Nanobody design against a Streptomyces ATP-binding protein

The target is an ATP-binding protein from Streptomyces: MLVRNRRSANWSLEAAVWSPKKACSNVVRQLHDWGYREADQAAGDLTEALVRATVADGGRRVSLHLADQNRQALIVALSHRPGLAVADTAVLAELTSLGAVSCGTDTAEDGRRIWAVLDL

The starting nanobody, numbered sequentially along its chain: QVQLQESGGGLVQAGGSLRLSCAASGQTFDRTLMGWFRQAPGKEREFVALILLQIGETYYADSVQGRFTISRDNAETTVYLQMNSLKPEDTAVYYCAASLKYVFYDPEKYDYWGQGTQVTVSS

Predicted complex (target, then binder):
Amino acid sequence: MLVRNRRSANWSLEAAVWSPKKACSNVVRQLHDWGYREADQAAGDLTEALVRATVADGGRRVSLHLADQNRQALIVALSHRPGLAVADTAVLAELTSLGAVSCGTDTAEDGRRIWAVLDL
Amino acid sequence: QVQLQESGGGLVQAGGSLRLSCAASGQTFDRTLMGWFRQAPGKEREFVALILLQIGETYYADSVQGRFTISRDNAETTVYLQMNSLKPEDTAVYYCAASLKYVFYDPEKYDYWGQGTQVTVSS
Repeated sequence: MLVRNRRSANWSLEAAVWSPKKACSNVVRQLHDWGYREADQAAGDLTEALVRATVADGGRRVSLHLADQNRQALIVALSHRPGLAVADTAVLAELTSLGAVSCGTDTAEDGRRIWAVLDL
Repeated sequence: QVQLQESGGGLVQAGGSLRLSCAASGQTFDRTLMGWFRQAPGKEREFVALILLQIGETYYADSVQGRFTISRDNAETTVYLQMNSLKPEDTAVYYCAASLKYVFYDPEKYDYWGQGTQVTVSS
């Protein structure tokens, strides 16, 4: 019988210079609580990059979401800065170099969204 | 294995609406996301919309943003595509797809496909 992982966590952070490091700690701690101990570097680095780019978008808050399904993590950051006309895609090359097996960005109704996928 | 069956296609006037359904059956508990792709004659299959089944988050191609809405039922076995303000350019075979992994926009990485349903928008 296959056991499926379906769990998630979310955080709301100030859009501040310390937020990338705080987000990294939150995501790594959550992965540890779920039993994943070999993904610290990649998940931490991806989270920092996502949140740093999201803070640079200039909103007041960052929404951060972490989901684990079928041993694959999805990390999503949302800027809450509506009206960004063009998504900056420079971060995507960085996410790939940091170990994302897939990543992307789009403009959601309430801000710019950046996401990255990491195999666990 | 998962089987997918689309329904709801047809002929509609420009400016009209259609609602597509995709019912999943079989071993469905592992699906991570479901989505819709379309293929117009002479074109490659293109992404339309997807929904992350666990958290309900939705993603759309720019060409349909604001006109199409993807949703799911409570059991997460049926996914819908509400298509409003239809244009002749929306004419295509629409395919439902599902994946066990977060594959997002890449059709080559989806694990399961329906047989397609035709949508034709006349001017």

Every structure and binding outcome described here is a computational prediction, not a measurement.

The first variant, T58R, Y59D and F104I, is a much poorer predicted binder than the starting design. In the starting binder, Thr58 hydrogen-bonds through its backbone to target Arg113, Tyr59 rests against target Arg113 and Trp115, and Phe104 covers target Leu74 and Trp115. The variant cannot be placed reliably, but removing two rings around the target's tryptophan is a plausible cost.

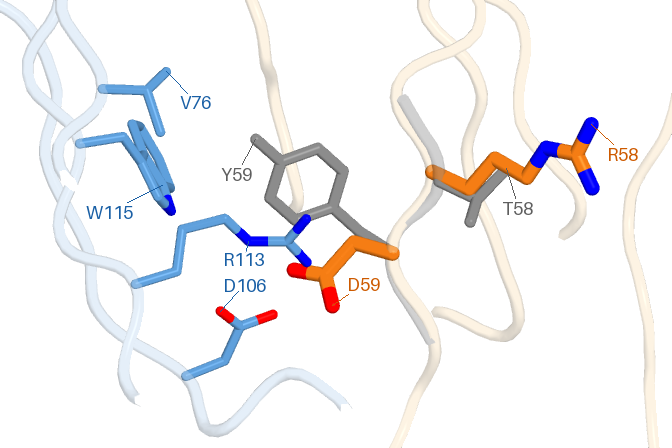
Y59D and T58R are overlaid on the starting pose near target Asp106, Arg113 and Trp115, with old side chains gray, new ones orange and target residues blue. These views use one predicted model apiece and draw its polar contacts as dashes; only those that persist from model to model count as bonds in the text.

With L100D and Y105H in CDR3, predicted affinity is lower. The incumbent, still the starting design, bonds its Leu100 backbone to target Asn70 and lays Tyr105 against target Trp115. The new pose is uncertain, and either the added charge or the smaller ring could be responsible.

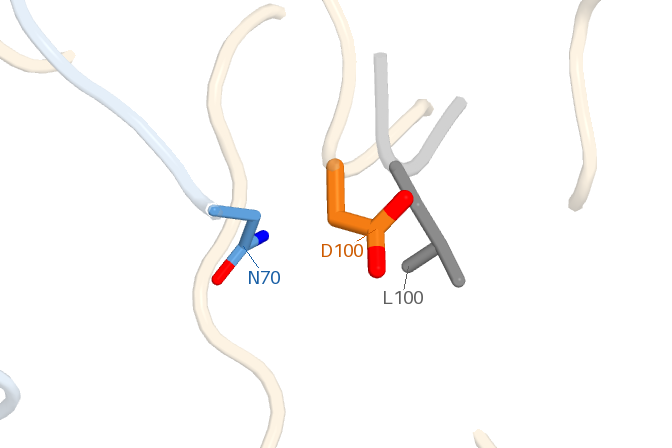
L100D is shown beside target Asn70.

Q54R, L100R and Y102R make the nanobody far less likely to bind, by the model. Binder Gln54 normally meets target Arg6 and Arg7, Leu100 meets target Asn70, and Tyr102 lies on target Gln72, Leu74 and Val117. No dependable pose emerges. Arginine probably suits neither the positively charged region nor the hydrophobic patch.

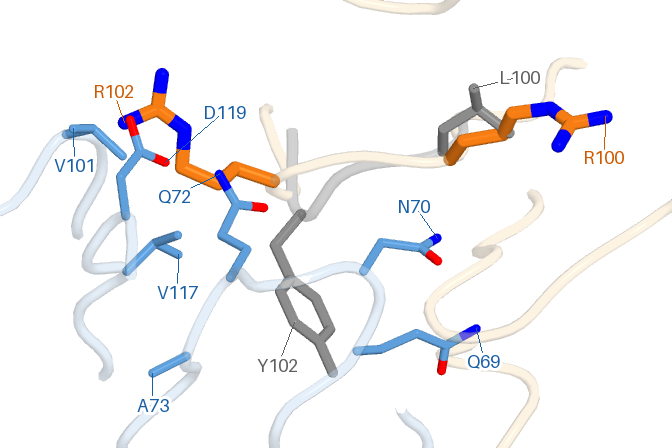
Y102R and L100R are overlaid on the starting pose near target Asn70, Gln72 and Val117.

Combining Q54N, Y59D and Y105H is predicted to be strongly deleterious. It shortens the side chain that reaches the backbone of target Arg7 and replaces both tyrosines touching target Trp115. Lost reach and packing are reasonable suspects, although the variant's contacts are unresolved.

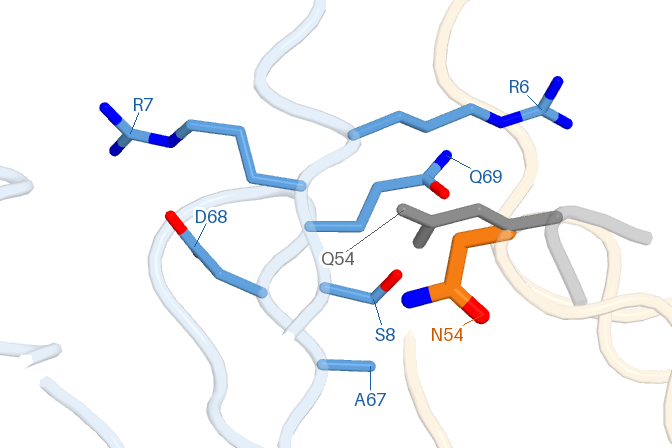
Q54N is shown with target Arg6, Arg7 and Ser8.

For D30E, L53V and Y102W, predicted affinity is much lower. Binder Asp30 and Leu53 use their backbones to bond to target Asn70 and Arg6, respectively, while Tyr102 does so to target Gln72. All three substitutions could in principle keep these bonds, and without a trustworthy pose the contacts do not explain the drop.

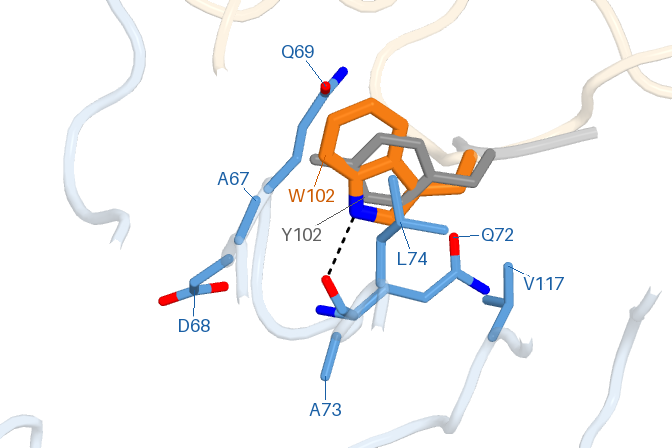
Y102W is shown among target Gln72, Leu74 and Val117.

The variant with R31Q, Q54H and F104K is a far poorer predicted binder. It alters residues that contact target Gln69, Arg6 and Arg7, and puts a charge where binder Phe104 meets target Leu74 and Trp115. Lysine seems ill suited to that nonpolar surface, but the model settles on no clear arrangement.

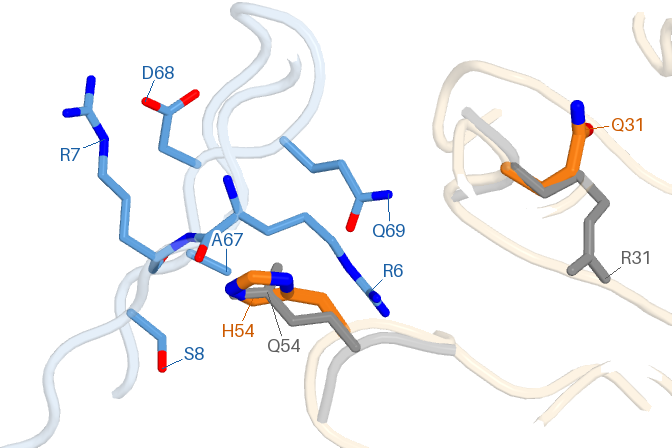
Q54H and R31Q are overlaid on the starting pose near target Arg6, Arg7 and Gln69.

F29K, D30Y and Y105N are predicted to be highly deleterious together. The incumbent sets Phe29 against target Arg4, the Asp30 backbone against target Asn70, and Tyr105 against target Trp115. The variant's placement is unreliable, though it gives up both of those rings and may bring lysine close to an arginine.

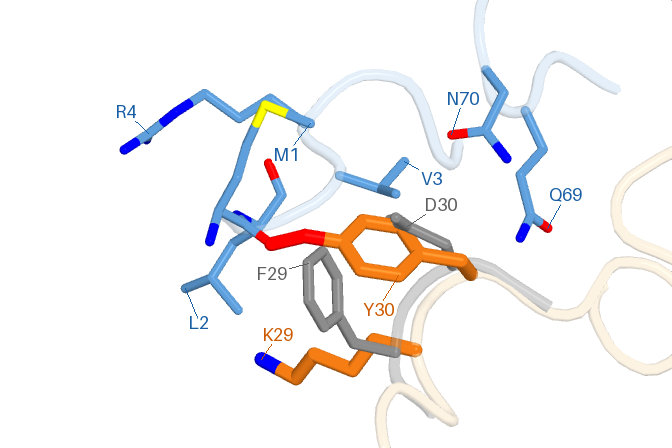
D30Y and F29K are shown with target Arg4, Gln69 and Asn70.

With R31N, L52F and Y59E, binding is much less likely, by the model. Binder Arg31 has a backbone bond to target Gln69, Leu52 only grazes target Leu74, and Tyr59 covers target Arg113 and Trp115. Crowding at 52 or loss of the ring at 59 might matter, but there is no firm pose to check.

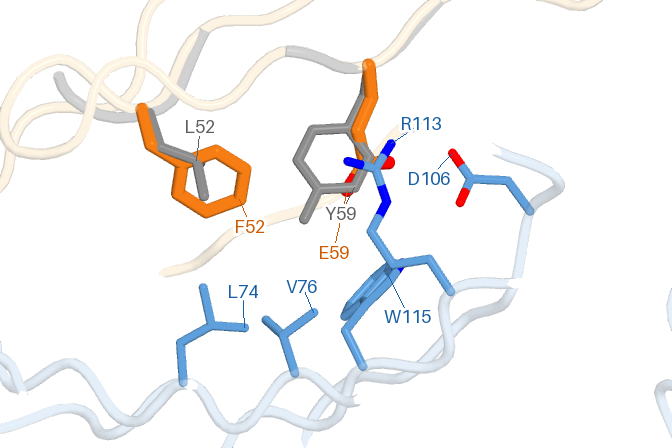
Y59E and L52F are overlaid on the starting pose near target Leu74, Arg113 and Trp115.

Predicted affinity falls sharply with R31Q, Q54W and Y102M. The variant puts a bulky ring where glutamine bonds to the backbone of target Arg7, and a flexible chain where tyrosine covers target Leu74 and Val117. Its contacts cannot be assigned, and the starting design remains the incumbent.

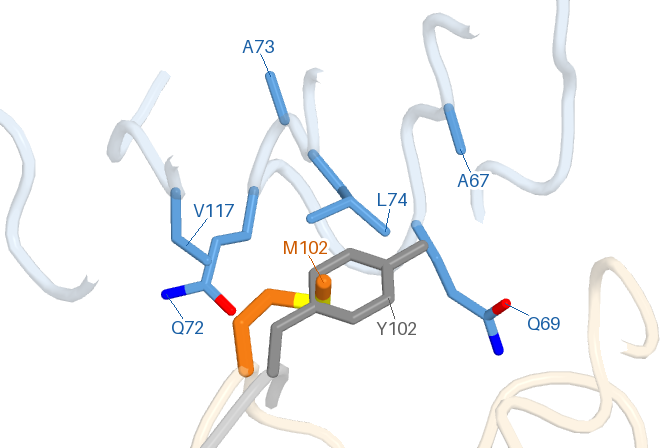
Y102M is overlaid on the starting pose near target Gln72, Leu74 and Val117.

L33M, E57M and Y102W give a better predicted binder, which becomes the incumbent. Binder Trp102 keeps the tyrosine's contacts, extends to target Ala67 and Gln69, and adds a hydrogen bond to the backbone of target Gln72. Where binder Glu57 only brushes the surface, Met57 settles against target His65, Val76 and Arg113. Position 33 makes no lasting contact before or after.

Elsewhere, contacts with target Gln69 and Arg7 grow, while binder Leu100 and Tyr105 lose theirs. Broader packing at 57 and 102 probably explains the gain. Since Y102W also appears in a much poorer variant, its companions evidently matter.

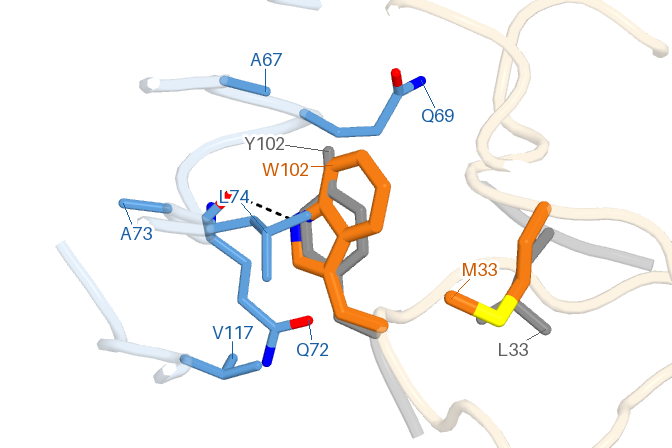
Y102W and L33M are shown with target Ala67, Gln69, Gln72, Leu74 and Val117.

Against this incumbent, Y59D, W102H and F104L are predicted to be severely deleterious. Each shrinks an aromatic residue lying on the target's strands, around Leu74, Arg113, Trp115 and Val117. The model finds no convincing pose, consistent with a need for broad coverage there.

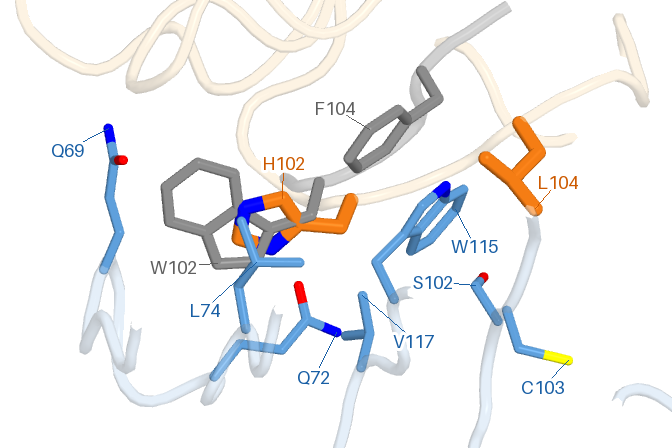
W102H and F104L are shown with target Leu74, Trp115 and Val117.

With F29Y and Q54E, predicted affinity is higher, and both are carried forward. Binder Glu54 retains the glutamine's packing against target Arg6 and Arg7, and adds a salt bridge to Arg6 and a hydrogen bond to Ser8. Binder Tyr29 keeps contact with target Arg6 and Gln69 but leaves Arg4. The binder's Leu53 backbone also bonds to target Arg6, although framework Arg72 now brings a like charge nearby. Charge pairing at 54 is the likeliest benefit, but it is not tested alone.

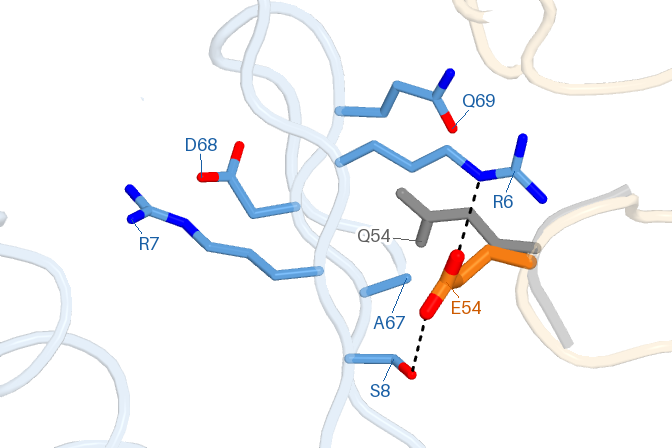
Q54E is shown with target Arg6, Arg7 and Ser8.

R31L, Y59W and S99A are predicted to be beneficial and join the incumbent. Binder Trp59 still lies against target Arg113 and Trp115, and it hydrogen-bonds to target Asp106, which the tyrosine merely touches. An indole offers both a broad face and a hydrogen-bond donor, which may suit this mixed surface. Binder Leu31 preserves the backbone bond to target Gln69, position 99 still has no persistent contact, and binder Tyr105 returns to target Trp115.

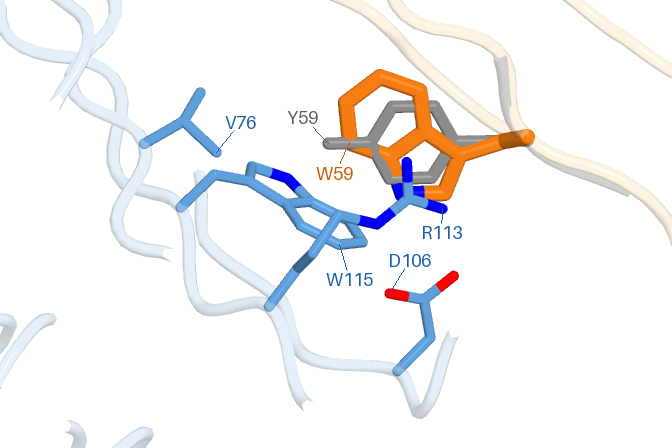
Y59W is shown with target Asp106, Arg113 and Trp115.

The variant with L31H, E54Q and F104Y is much less likely to bind, by the model. Binder His31 and Tyr104 keep their predecessors' contacts. Gln54 bonds to the backbones of target Arg6 and Arg7 but loses the salt bridge and the bond to target Ser8, and binder Leu53 loses its backbone bond. This supports an acid at 54, though a hydroxyl at 104 or histidine at 31 could also carry a cost.

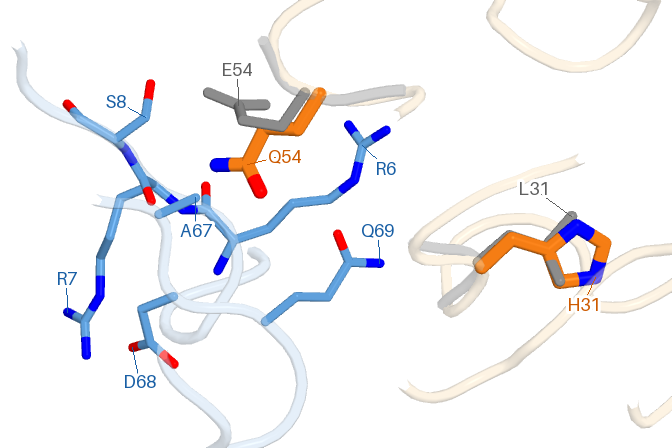
E54Q and L31H are shown with target Arg6, Ser8 and Gln69.

Y29S, M57Q and F104L yield a far poorer predicted binder. The incumbent's Tyr29 engages target Arg4, Arg6 and Gln69, which Ser29 scarcely reaches. Binder Gln57 trades packing against target His65 and Val76 for a hydrogen bond to Arg113, and Leu104 keeps target Trp115 but loses Leu74. Binder Glu54 also releases target Ser8, and Leu53 loses its bond to target Arg6. The new polar contact apparently cannot repay these scattered losses.

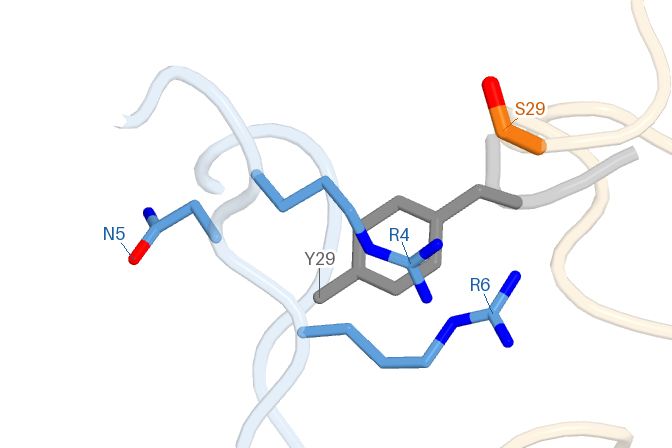
Y29S is shown with target Arg4, Asn5 and Arg6.

With Y29G, D30L and L31D in CDR1, predicted affinity is lower, and the incumbent stands. Binder positions 30 and 31 keep their backbone bonds around target Gln69 and Asn70, and Asp31 adds one to target Arg6. However, Gly29 retains almost none of the tyrosine's contact, and target Arg6 loses both its salt bridge to binder Glu54 and its bond to Leu53. The missing ring may loosen this whole corner of the interface.

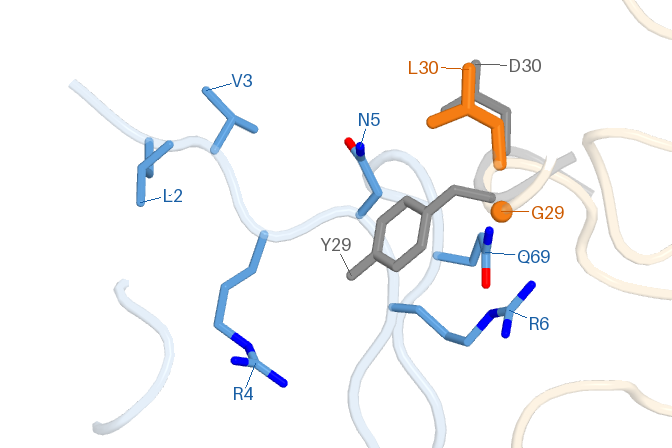
D30L and Y29G are shown with target Arg4, Arg6 and Gln69.

The best design carries F29Y, R31L, L33M, Q54E, E57M, Y59W, S99A and Y102W, and is a much better predicted binder than the start, with a confidently modelled interface: QVQLQESGGGLVQAGGSLRLSCAASGQTYDLTMMGWFRQAPGKEREFVALILLEIGMTWYADSVQGRFTISRDNAETTVYLQMNSLKPEDTAVYYCAAALKWVFYDPEKYDYWGQGTQVTVSS

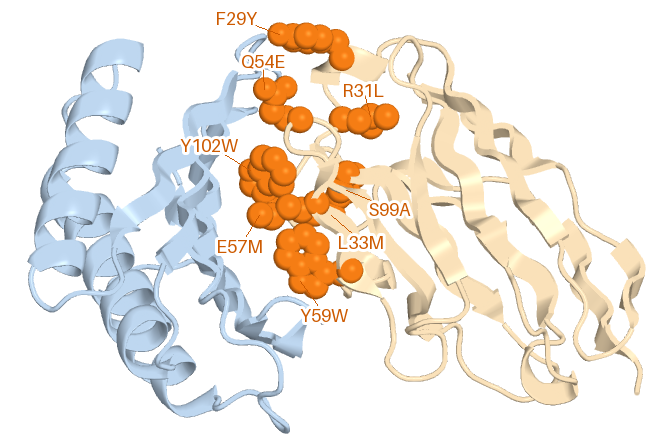
The final complex shows the target in pale blue and the binder in pale orange, with side chains that differ from the start as orange spheres.

The predictions favor a binder that covers the target's strands with large aromatic and nonpolar side chains. Binder Trp102 spans target Ala67, Gln69, Gln72, Leu74 and Val117, and Phe104 bridges target Leu74 and Trp115, with Tyr105 also on that tryptophan. Binder Met57 covers target His65 and Val76, while Trp59 combines packing with a bond to target Asp106. Near the target's arginine-rich N-terminus, the predictions favor an aromatic ring at binder position 29 and glutamate at 54, paired with target Arg6 and Ser8. Binder positions 30 and 31 interact through their backbones, so their side-chain preferences are less clear.

The predictions argue against small or charged replacements at binder positions 29, 59, 102 and 104, against smaller polar residues at 105, and against giving up the acid at 54. Every variant changes several residues at once, so these preferences are inferences from combinations, and Met33 and Ala99 may simply be passengers.